# Predicted interface changes in a nanobody against an Spx/MgsR-family regulator

The most distinctive feature of this site is an arginine near the target's C-terminal end, which the modelled binder meets with packing, hydrogen bonds and a salt bridge at once. The target is a transcriptional regulator of the Spx/MgsR family from Gammaproteobacteria, and the sequence shown may be one domain of it. The structures and outcomes below are all computed predictions; none comes from a binding assay.

Target sequence: MTITLYGISNCDTVRKARRWLDDEGIDYRFHDFRQDGLEEALVKKWLSSQDWDKVINRRSTSWKALSVQERESMDAQKAAAAALASPTLIKRPVLESEGVLAFGFSESRYAALLK

Starting nanobody sequence: EVQLVESGGGLVQPGGSLRLSCTTSTSSFSLYVMGWYRQAPGKQRELVASIKPNGGAYYADSMKGRFTISRDNARNTVFLEMNNLTTEDTAVYYCNAFPLRSVDPGDDYWGQGTQVTVSS

Numbering is sequential along each chain. The arginine is target Arg109. Around it lie a strand (Leu101 to Phe103), a helix bearing Ala111, Ala112 and Leu113, and the lysines Lys54 and Lys91. In the starting model, the binder's third loop (CDR3) pairs with the strand through its backbone, while binder Asp104, Asp107 and Asp108 form salt bridges with Lys91, Lys54 and Arg109. Each mutant is compared with the current lead, at first the starting design, and its replacements are carried forward only if it is predicted to bind better.

## 1. Serine 102 to alanine, valine 103 to aspartate

Both positions are in CDR3. Ser102 hydrogen-bonds to target Arg109 and pairs by backbone with Leu101; Val103 packs against Gln50 and Lys54. For this double mutant the predicted affinity flag reads down, by a wide margin. The model settles on no reliable pose, so new contacts cannot be read. Alanine has no hydroxyl to replace serine's hydrogen bond, which may be part of the cost.

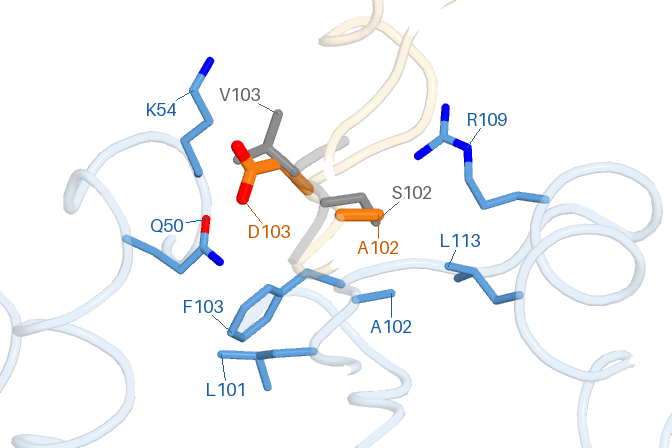
Serine 102 to alanine and valine 103 to aspartate, with old side chains gray, new ones orange, and target residues including Gln50, Lys54, Leu101 and Arg109 blue. The close-ups each come from a single predicted structure, whose polar contacts are dashed; the text follows the consensus of the predictions, so the two can differ.

## 2. Tyrosine 58 to tryptophan, phenylalanine 98 to tyrosine

Tyr58, in CDR2, packs on target Ala111 and Lys115. Phe98, in CDR3, packs on Arg109, Ala112 and Leu113. Carrying both replacements, the binder is predicted to bind far worse than the current lead. No dependable pose emerges. The tyrosine at 98 may bring an unwelcome polar group to a largely nonpolar patch, but the pair does not show which replacement costs more.

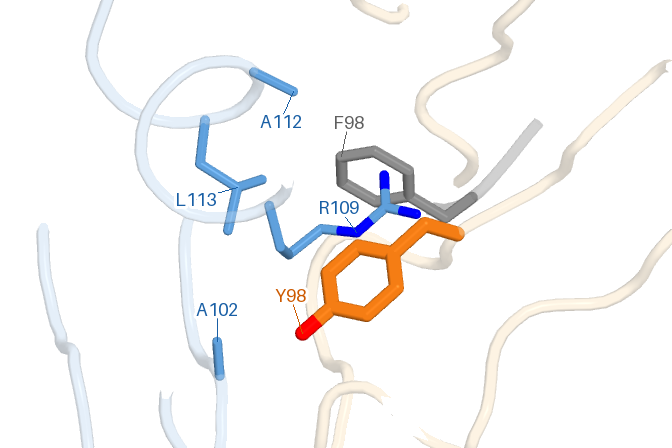
Phenylalanine 98 to tyrosine, near target Ala102, Arg109, Ala112 and Leu113.

## 3. Tyrosine 58 to tryptophan

Here the CDR2 replacement stands alone, against the same packing on target Ala111 and Lys115. Once it is made, the binder is expected to grip the target more loosely than the current lead does. The new contacts remain unresolved. Tryptophan is bulkier and lacks tyrosine's hydroxyl; either difference could matter. The drop is smaller than in mutant 2, which suggests that tyrosine at 98 carries a cost of its own.

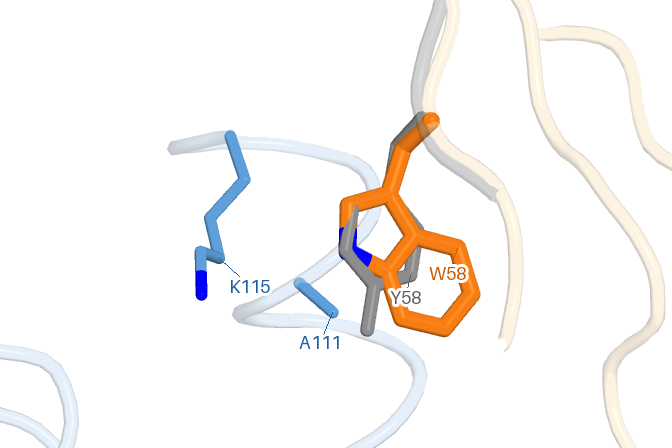
Tyrosine 58 to tryptophan, beside target Ala111 and Lys115.

## 4. Tyrosine 58 to phenylalanine

This replacement keeps the ring of Tyr58 and removes only its hydroxyl, at the same place beside target Ala111 and Lys115. It is predicted to weaken binding to the target. Again the pose is unresolved. The current lead's listed contacts show packing only, so they do not explain the result, though the hydroxyl is the one group lost and probably contributes.

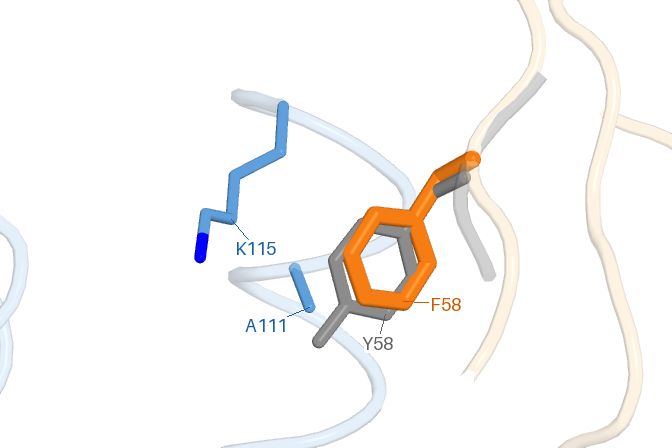
Tyrosine 58 to phenylalanine, beside target Ala111 and Lys115.

## 5. Alanine 57 to threonine, arginine 101 to leucine, valine 103 to alanine

Ala57, in CDR2, grazes target Lys115. Arg101 packs on Leu101 and hydrogen-bonds to Gln50 through its backbone; Val103 packs on Gln50 and Lys54. Versus the current lead, the triple mutant is probably an equally good binder, so nothing is carried forward. Leu101 of the binder keeps the backbone bond, and Ala103 keeps its packing on Lys54 while gaining a backbone bond to Arg109. The arginine side chain seems dispensable here, perhaps because its hydrogen bond comes from the backbone.

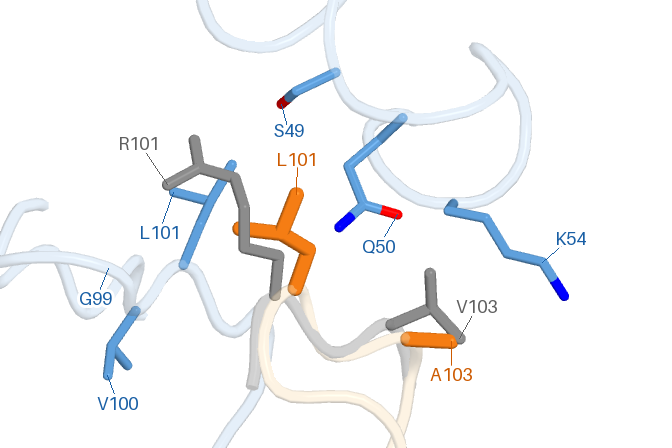
Valine 103 to alanine and arginine 101 to leucine, near target Gln50, Lys54 and Leu101.

## 6. Lysine 52 to leucine, alanine 57 to threonine, arginine 101 to leucine

Lys52, in CDR2, lightly touches target Ala112 through Lys115. Ala57 grazes Lys115, and Arg101 has the contacts described above. The computed affinity flag for this mutant is down, and far down. No pose can be trusted. Two of these replacements also occur in mutant 5, which holds level, so suspicion falls on the loss of lysine 52, whose charge may help at this polar edge. The combination leaves that unproven.

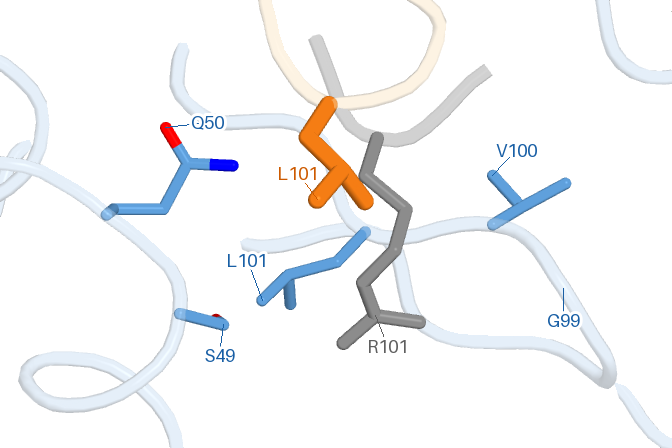
Arginine 101 to leucine, near target Ser49, Gln50 and Leu101.

## 7. Alanine 57 to valine, phenylalanine 98 to arginine

Ala57 only grazes target Lys115, whereas Phe98 packs on Arg109, Ala112 and Leu113. Carrying this pair, the binder is predicted to bind far worse than the current lead. The mutant's pose is unresolved. A charged side chain is a poor substitute for an aromatic ring against Ala112 and Leu113, which is the likelier problem.

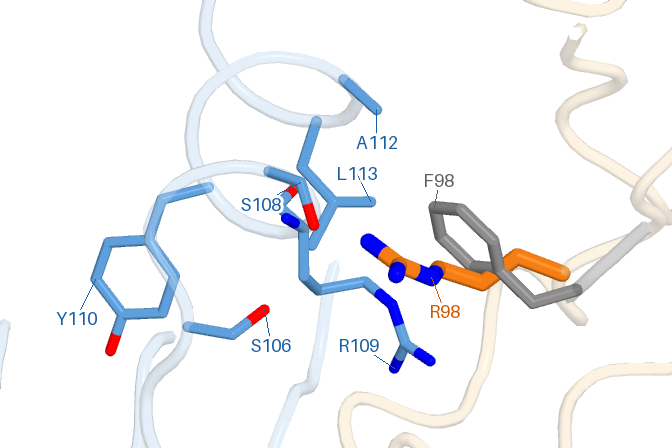
Phenylalanine 98 to arginine, laid onto the earlier design's pose, near target Ser108, Arg109, Ala112 and Leu113.

## 8. Tyrosine 32 to leucine, glycine 106 to aspartate

Neither Tyr32, in CDR1, nor Gly106, in CDR3, has a steady target contact. Once both replacements are made, the binder is expected to grip the target far more tightly than the current lead does. This mutant becomes the current lead. Asp106 forms salt bridges with target Arg59 and Lys91, while Leu32 still touches nothing steadily. The pose shifts too: Val33 packs on Ala112 and Tyr37 hydrogen-bonds to Ser108, while Arg101 loses its bond to Gln50. The new opposite-charge pairs are a plausible reason, though the two replacements are never separated.

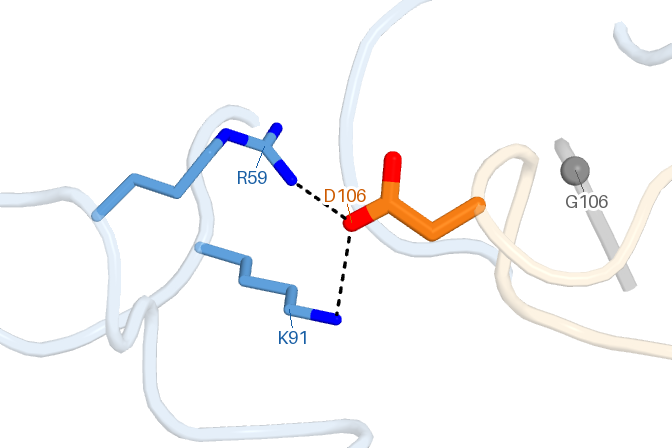
Glycine 106 to aspartate, near target Arg59 and Lys91.

## 9. Valine 33 to serine, phenylalanine 98 to leucine, aspartate 104 to glutamate

In the current lead, Val33 packs on target Ala112, Phe98 on Ser108 and Arg109, and Asp104 forms a salt bridge with Lys91. Together, these replacements are predicted to weaken binding to the target severely. No reliable pose follows. Glutamate keeps the charge but is longer, serine is more polar than valine, and leucine lacks a ring; the result cannot be divided among them.

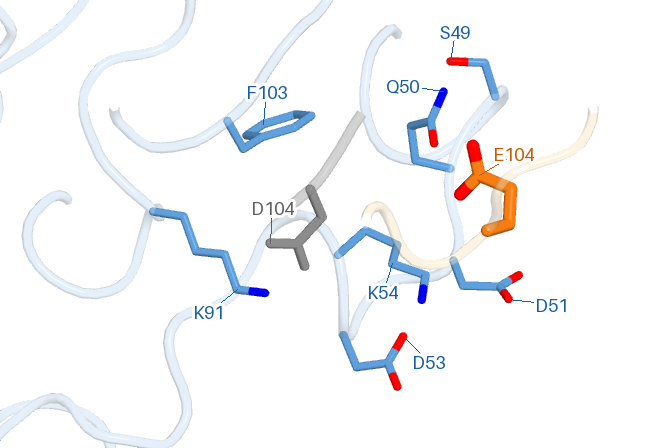
Aspartate 104 to glutamate, laid onto the earlier design's pose, near target Lys54, Lys91 and Phe103.

## 10. Asparagine 54 to aspartate, proline 99 to asparagine, aspartate 104 to asparagine

Asn54, in CDR2, and Pro99, in CDR3, have no steady target contact; Asp104 holds its salt bridge with Lys91. Versus the current lead, the triple mutant is probably the stronger binder, and it takes over as lead. Asn104 now hydrogen-bonds through its side chain to the backbone of target Lys54, packs on Phe103, and makes a backbone bond to Arg109. Asn99 grazes Arg109, and Asp54 touches nothing steadily. Asparagine's neutral, polar side chain may suit this spot, but the credit stays shared.

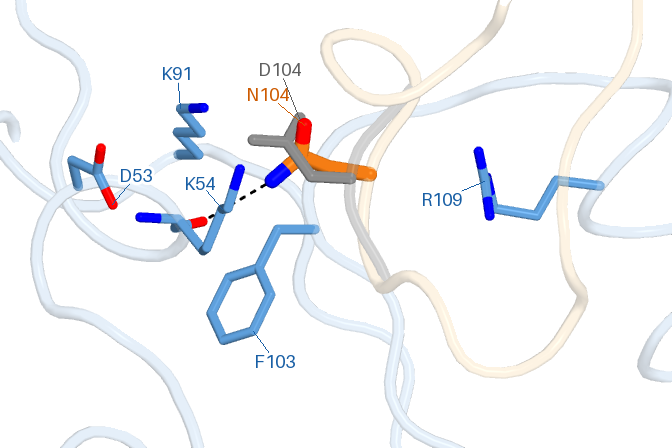
Aspartate 104 to asparagine, near target Lys54, Lys91, Phe103 and Arg109.

## 11. Tyrosine 58 to glutamate, phenylalanine 98 to tyrosine, aspartate 106 to serine

Tyr58 now hydrogen-bonds to target Trp20 and Glu107 and packs on both and on Ala111. Phe98 packs on Ser108, Arg109 and Ala112, and Asp106 bridges to Lys91. The predicted affinity flag for this mutant points down, by a large step. Its pose is unresolved. Glutamate would put a negative charge near Glu107, and serine cannot form a salt bridge; both may contribute.

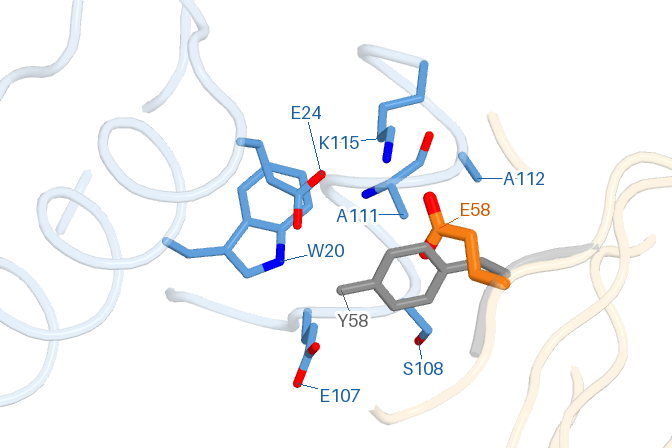
Tyrosine 58 to glutamate, laid onto the earlier design's pose, near target Trp20, Glu24, Glu107 and Ala111.

## 12. Phenylalanine 98 to leucine, serine 102 to alanine, aspartate 106 to asparagine

Phe98 packs on target Ser108, Arg109 and Ala112; Ser102 bonds to Arg109 through both backbone and side chain; Asp106 bridges to Lys91. Carrying these replacements, the binder is predicted to bind far worse than the current lead. This time the contacts are readable. Leu98 packs on Arg109 and Leu113, Ala102 keeps only the backbone bond, and Asn106 has no steady contact. The lost polar and charged contacts fit the fall, without ranking the three.

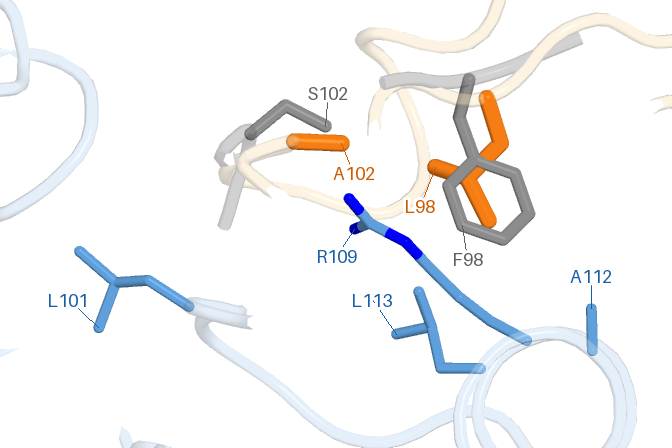
Phenylalanine 98 to leucine and serine 102 to alanine, with the old binder laid onto the new pose, near target Leu101, Arg109, Ala112 and Leu113.

## 13. Tyrosine 58 to glutamine, asparagine 99 to threonine, asparagine 104 to leucine

Tyr58 bonds to and packs on target Trp20 and Glu107, Asn99 grazes Arg109, and Asn104 bonds to the backbone of Lys54. Once these replacements are made, the binder is expected to grip the target much more loosely than the current lead does. The new pose is not dependable. Glutamine is polar but has no aromatic ring, and leucine cannot hydrogen-bond through its side chain, so both are plausible contributors.

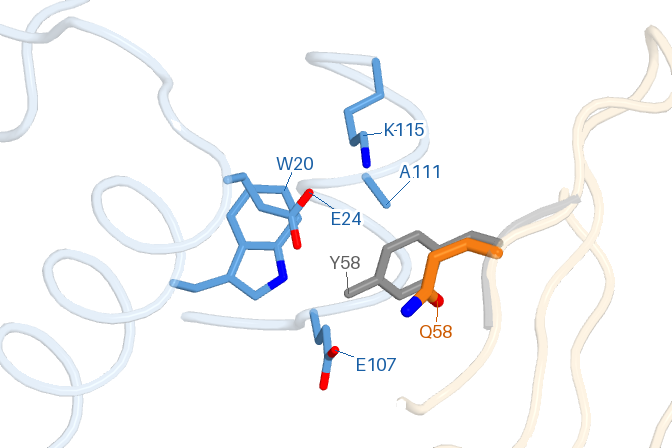
Tyrosine 58 to glutamine, laid onto the earlier design's pose, near target Trp20, Glu107, Ala111 and Lys115.

## 14. Tyrosine 58 to serine, valine 103 to glutamine, proline 105 to tyrosine

Besides Tyr58 with its Trp20 and Glu107 contacts, this mutant alters Val103, which packs on target Gln50 and Phe103 and pairs with Phe103 by backbone, and Pro105, which packs on Ser106. The set is predicted to weaken binding to the target by a large amount. No contacts can be assigned. Serine is too small to replace tyrosine's ring, a likely loss, but the other two shares are unknown.

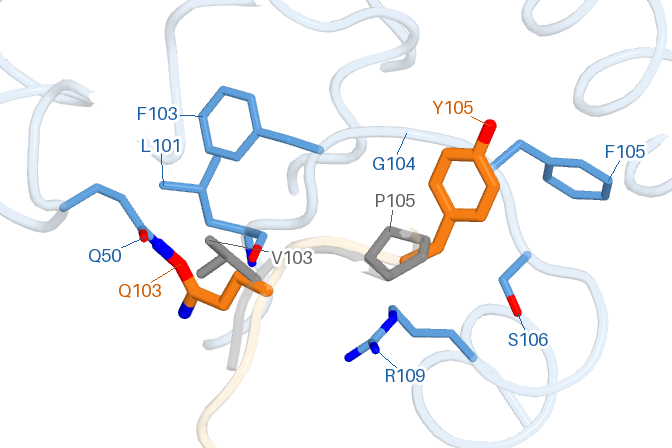
Valine 103 to glutamine and proline 105 to tyrosine, near target Gln50, Phe103, Phe105 and Ser106.

## 15. Phenylalanine 98 to glutamate, asparagine 104 to tryptophan, aspartate 106 to glutamine

Phe98 packs on target Ser108, Arg109 and Ala112, Asn104 bonds to the backbone of Lys54, and Asp106 bridges to Lys91. Versus the current lead, this triple mutant is probably the weaker binder by far. Its pose is unresolved. Glutamate's charge is opposite to that of Arg109, yet the mutant still falls; the lost ring at 98 and lost charge at 106 may outweigh any gain.

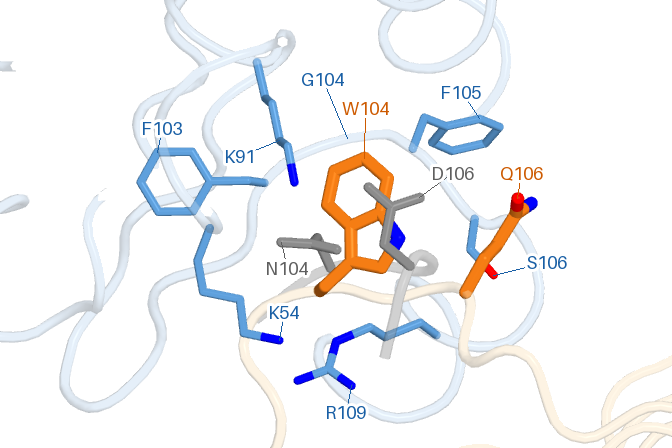
Asparagine 104 to tryptophan and aspartate 106 to glutamine, near target Lys54, Lys91, Phe103 and Arg109.

## 16. Phenylalanine 98 to leucine

This replacement now stands alone, where Phe98 packs on target Ser108, Arg109 and Ala112. The computed affinity flag for the mutant is down, a plain rather than large drop. Leu98 still packs on Ser108 and Arg109 but not Ala112. Nearby, Leu100 loses Ala112 and Leu113, and Ser102 loses its hydrogen bond to Arg109. New bonds from Gln44 to Lys16 and Tyr58 to Glu24 do not appear to compensate. The smaller, ringless side chain probably fills this patch less well.

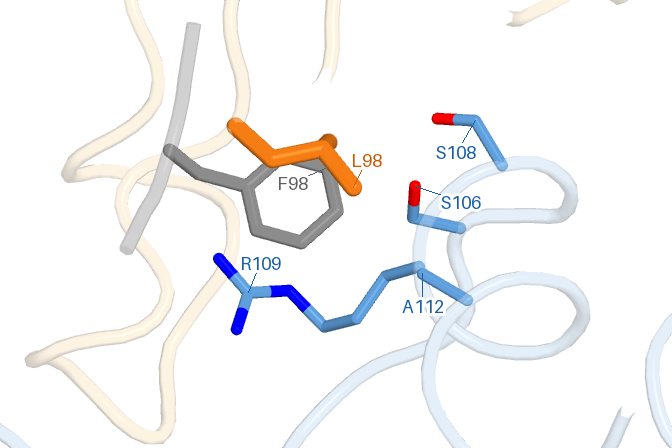
Phenylalanine 98 to leucine, near target Ser106, Ser108, Arg109 and Ala112.

## 17. Phenylalanine 98 to leucine, valine 103 to glycine

Phe98 has the same contacts as before, and Val103 packs on target Gln50 and Phe103 while pairing with Phe103 by backbone. Carrying both replacements, the binder is predicted to bind far worse than the current lead. Gly103 keeps the backbone pairing but loses the packing, and Leu98 merely grazes its neighbors. Since leucine 98 alone costs less, the missing valine side chain likely adds to the loss.

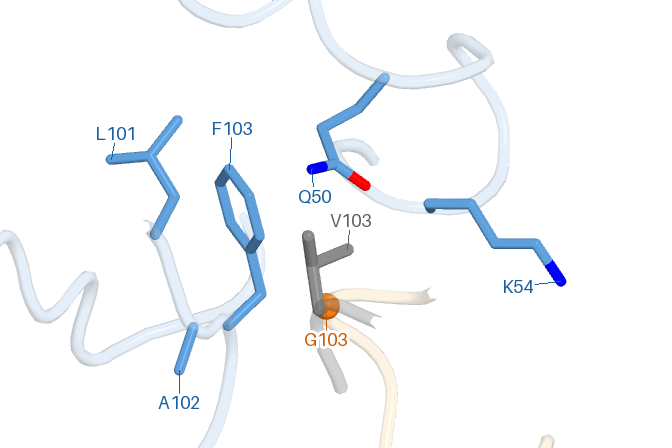
Valine 103 to glycine, near target Gln50, Lys54, Leu101 and Phe103.

## 18. Serine 102 to tryptophan, valine 103 to tyrosine, aspartate 106 to arginine

Ser102 bonds to target Arg109, Val103 packs on Gln50 and Phe103, and Asp106 bridges to Lys91. Once all three are replaced, the binder is expected to grip the target far more loosely than the current lead does. Trp102 makes a backbone bond to Gln50 instead, while Tyr103 and Arg106 find no steady contact. Arginine has the same charge as Lys91 and Arg59, so repulsion is a likely part of the cost.

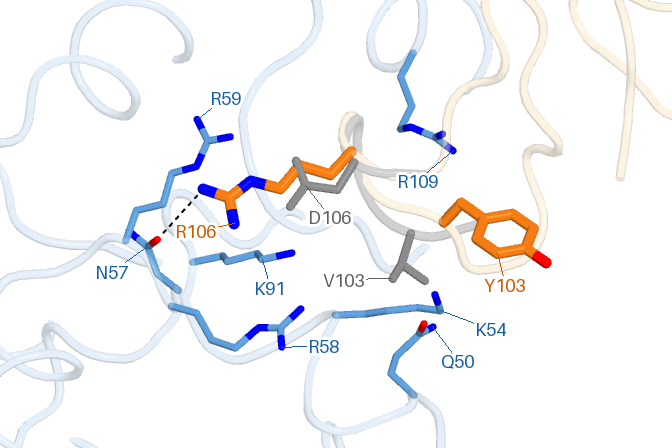
Valine 103 to tyrosine and aspartate 106 to arginine, near target Gln50, Arg59, Lys91 and Arg109.

## 19. Proline 105 to valine

Pro105, in CDR3, packs on target Ser106. Replacing it with valine is predicted to strengthen binding to the target, and the mutant becomes the lead. Val105 pairs with Phe103 by backbone and packs on Gly104 and Phe105. Tyr37 and Ser50 gain packing on Ser108, and Gln44 bonds to Lys16, while Asn104 gives up Phe103. Proline's backbone is less able to hydrogen-bond than valine's, which fits the new pairing.

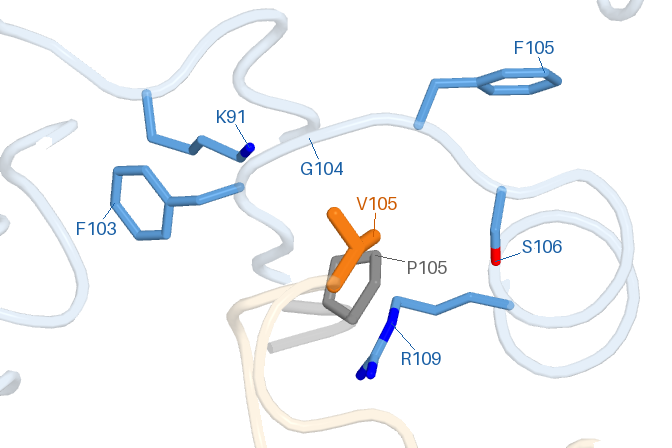
Proline 105 to valine, near target Phe103, Gly104, Phe105 and Ser106.

## The overall best design

The mutant with valine 105 is the overall best, predicted to bind far better than the starting design. It also carries leucine 32, aspartate 54, asparagine 99, asparagine 104 and aspartate 106.

Final nanobody sequence: EVQLVESGGGLVQPGGSLRLSCTTSTSSFSLLVMGWYRQAPGKQRELVASIKPDGGAYYADSMKGRFTISRDNARNTVFLEMNNLTTEDTAVYYCNAFNLRSVNVDDDYWGQGTQVTVSS

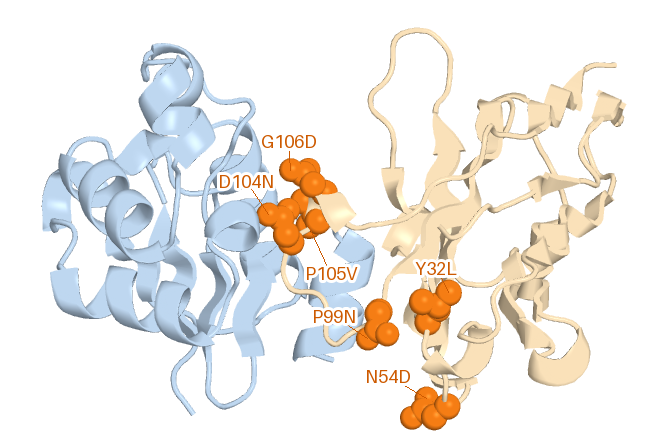
The whole final complex, with the target pale blue, the binder pale orange, and side chains that differ from the start shown as orange spheres.

## What this target wants from a binder

The predictions favor an aromatic, nonpolar side chain at binder position 98, against target Arg109 and Ala112. Leucine alone is worse there, and tyrosine, arginine and glutamate appear only in mutants that fall far. Position 58 favors tyrosine, which offers both a ring and a hydroxyl to Trp20, Glu24 and Glu107: tryptophan and phenylalanine each lose alone, and glutamate, glutamine and serine fail in combinations.

Along the target strand, position 103 seems to want a modest nonpolar side chain. Alanine is tolerated in one combination, while glycine, aspartate, glutamine and tyrosine all sit in poor ones. Valine at 105 has the clearest support, since it is predicted to improve binding on its own. Serine at 102 and asparagine at 104 look well matched to Arg109 and the backbone of Lys54, but neither was tested alone.

Facing Lys91 and Arg59, position 106 favors aspartate. Serine, asparagine, glutamine and arginine there all belong to far weaker mutants, though always with other replacements. Asp107 and Asp108, never varied, keep salt bridges with Lys54 and Arg109 and are sensible to retain. The main things to avoid are positive charge facing the lysines and arginines, polar or charged groups at 98, and loss of the ring at 58. One loose end remains: binder Asp61 lies near target Glu24, a like-charge pair that no mutant addresses.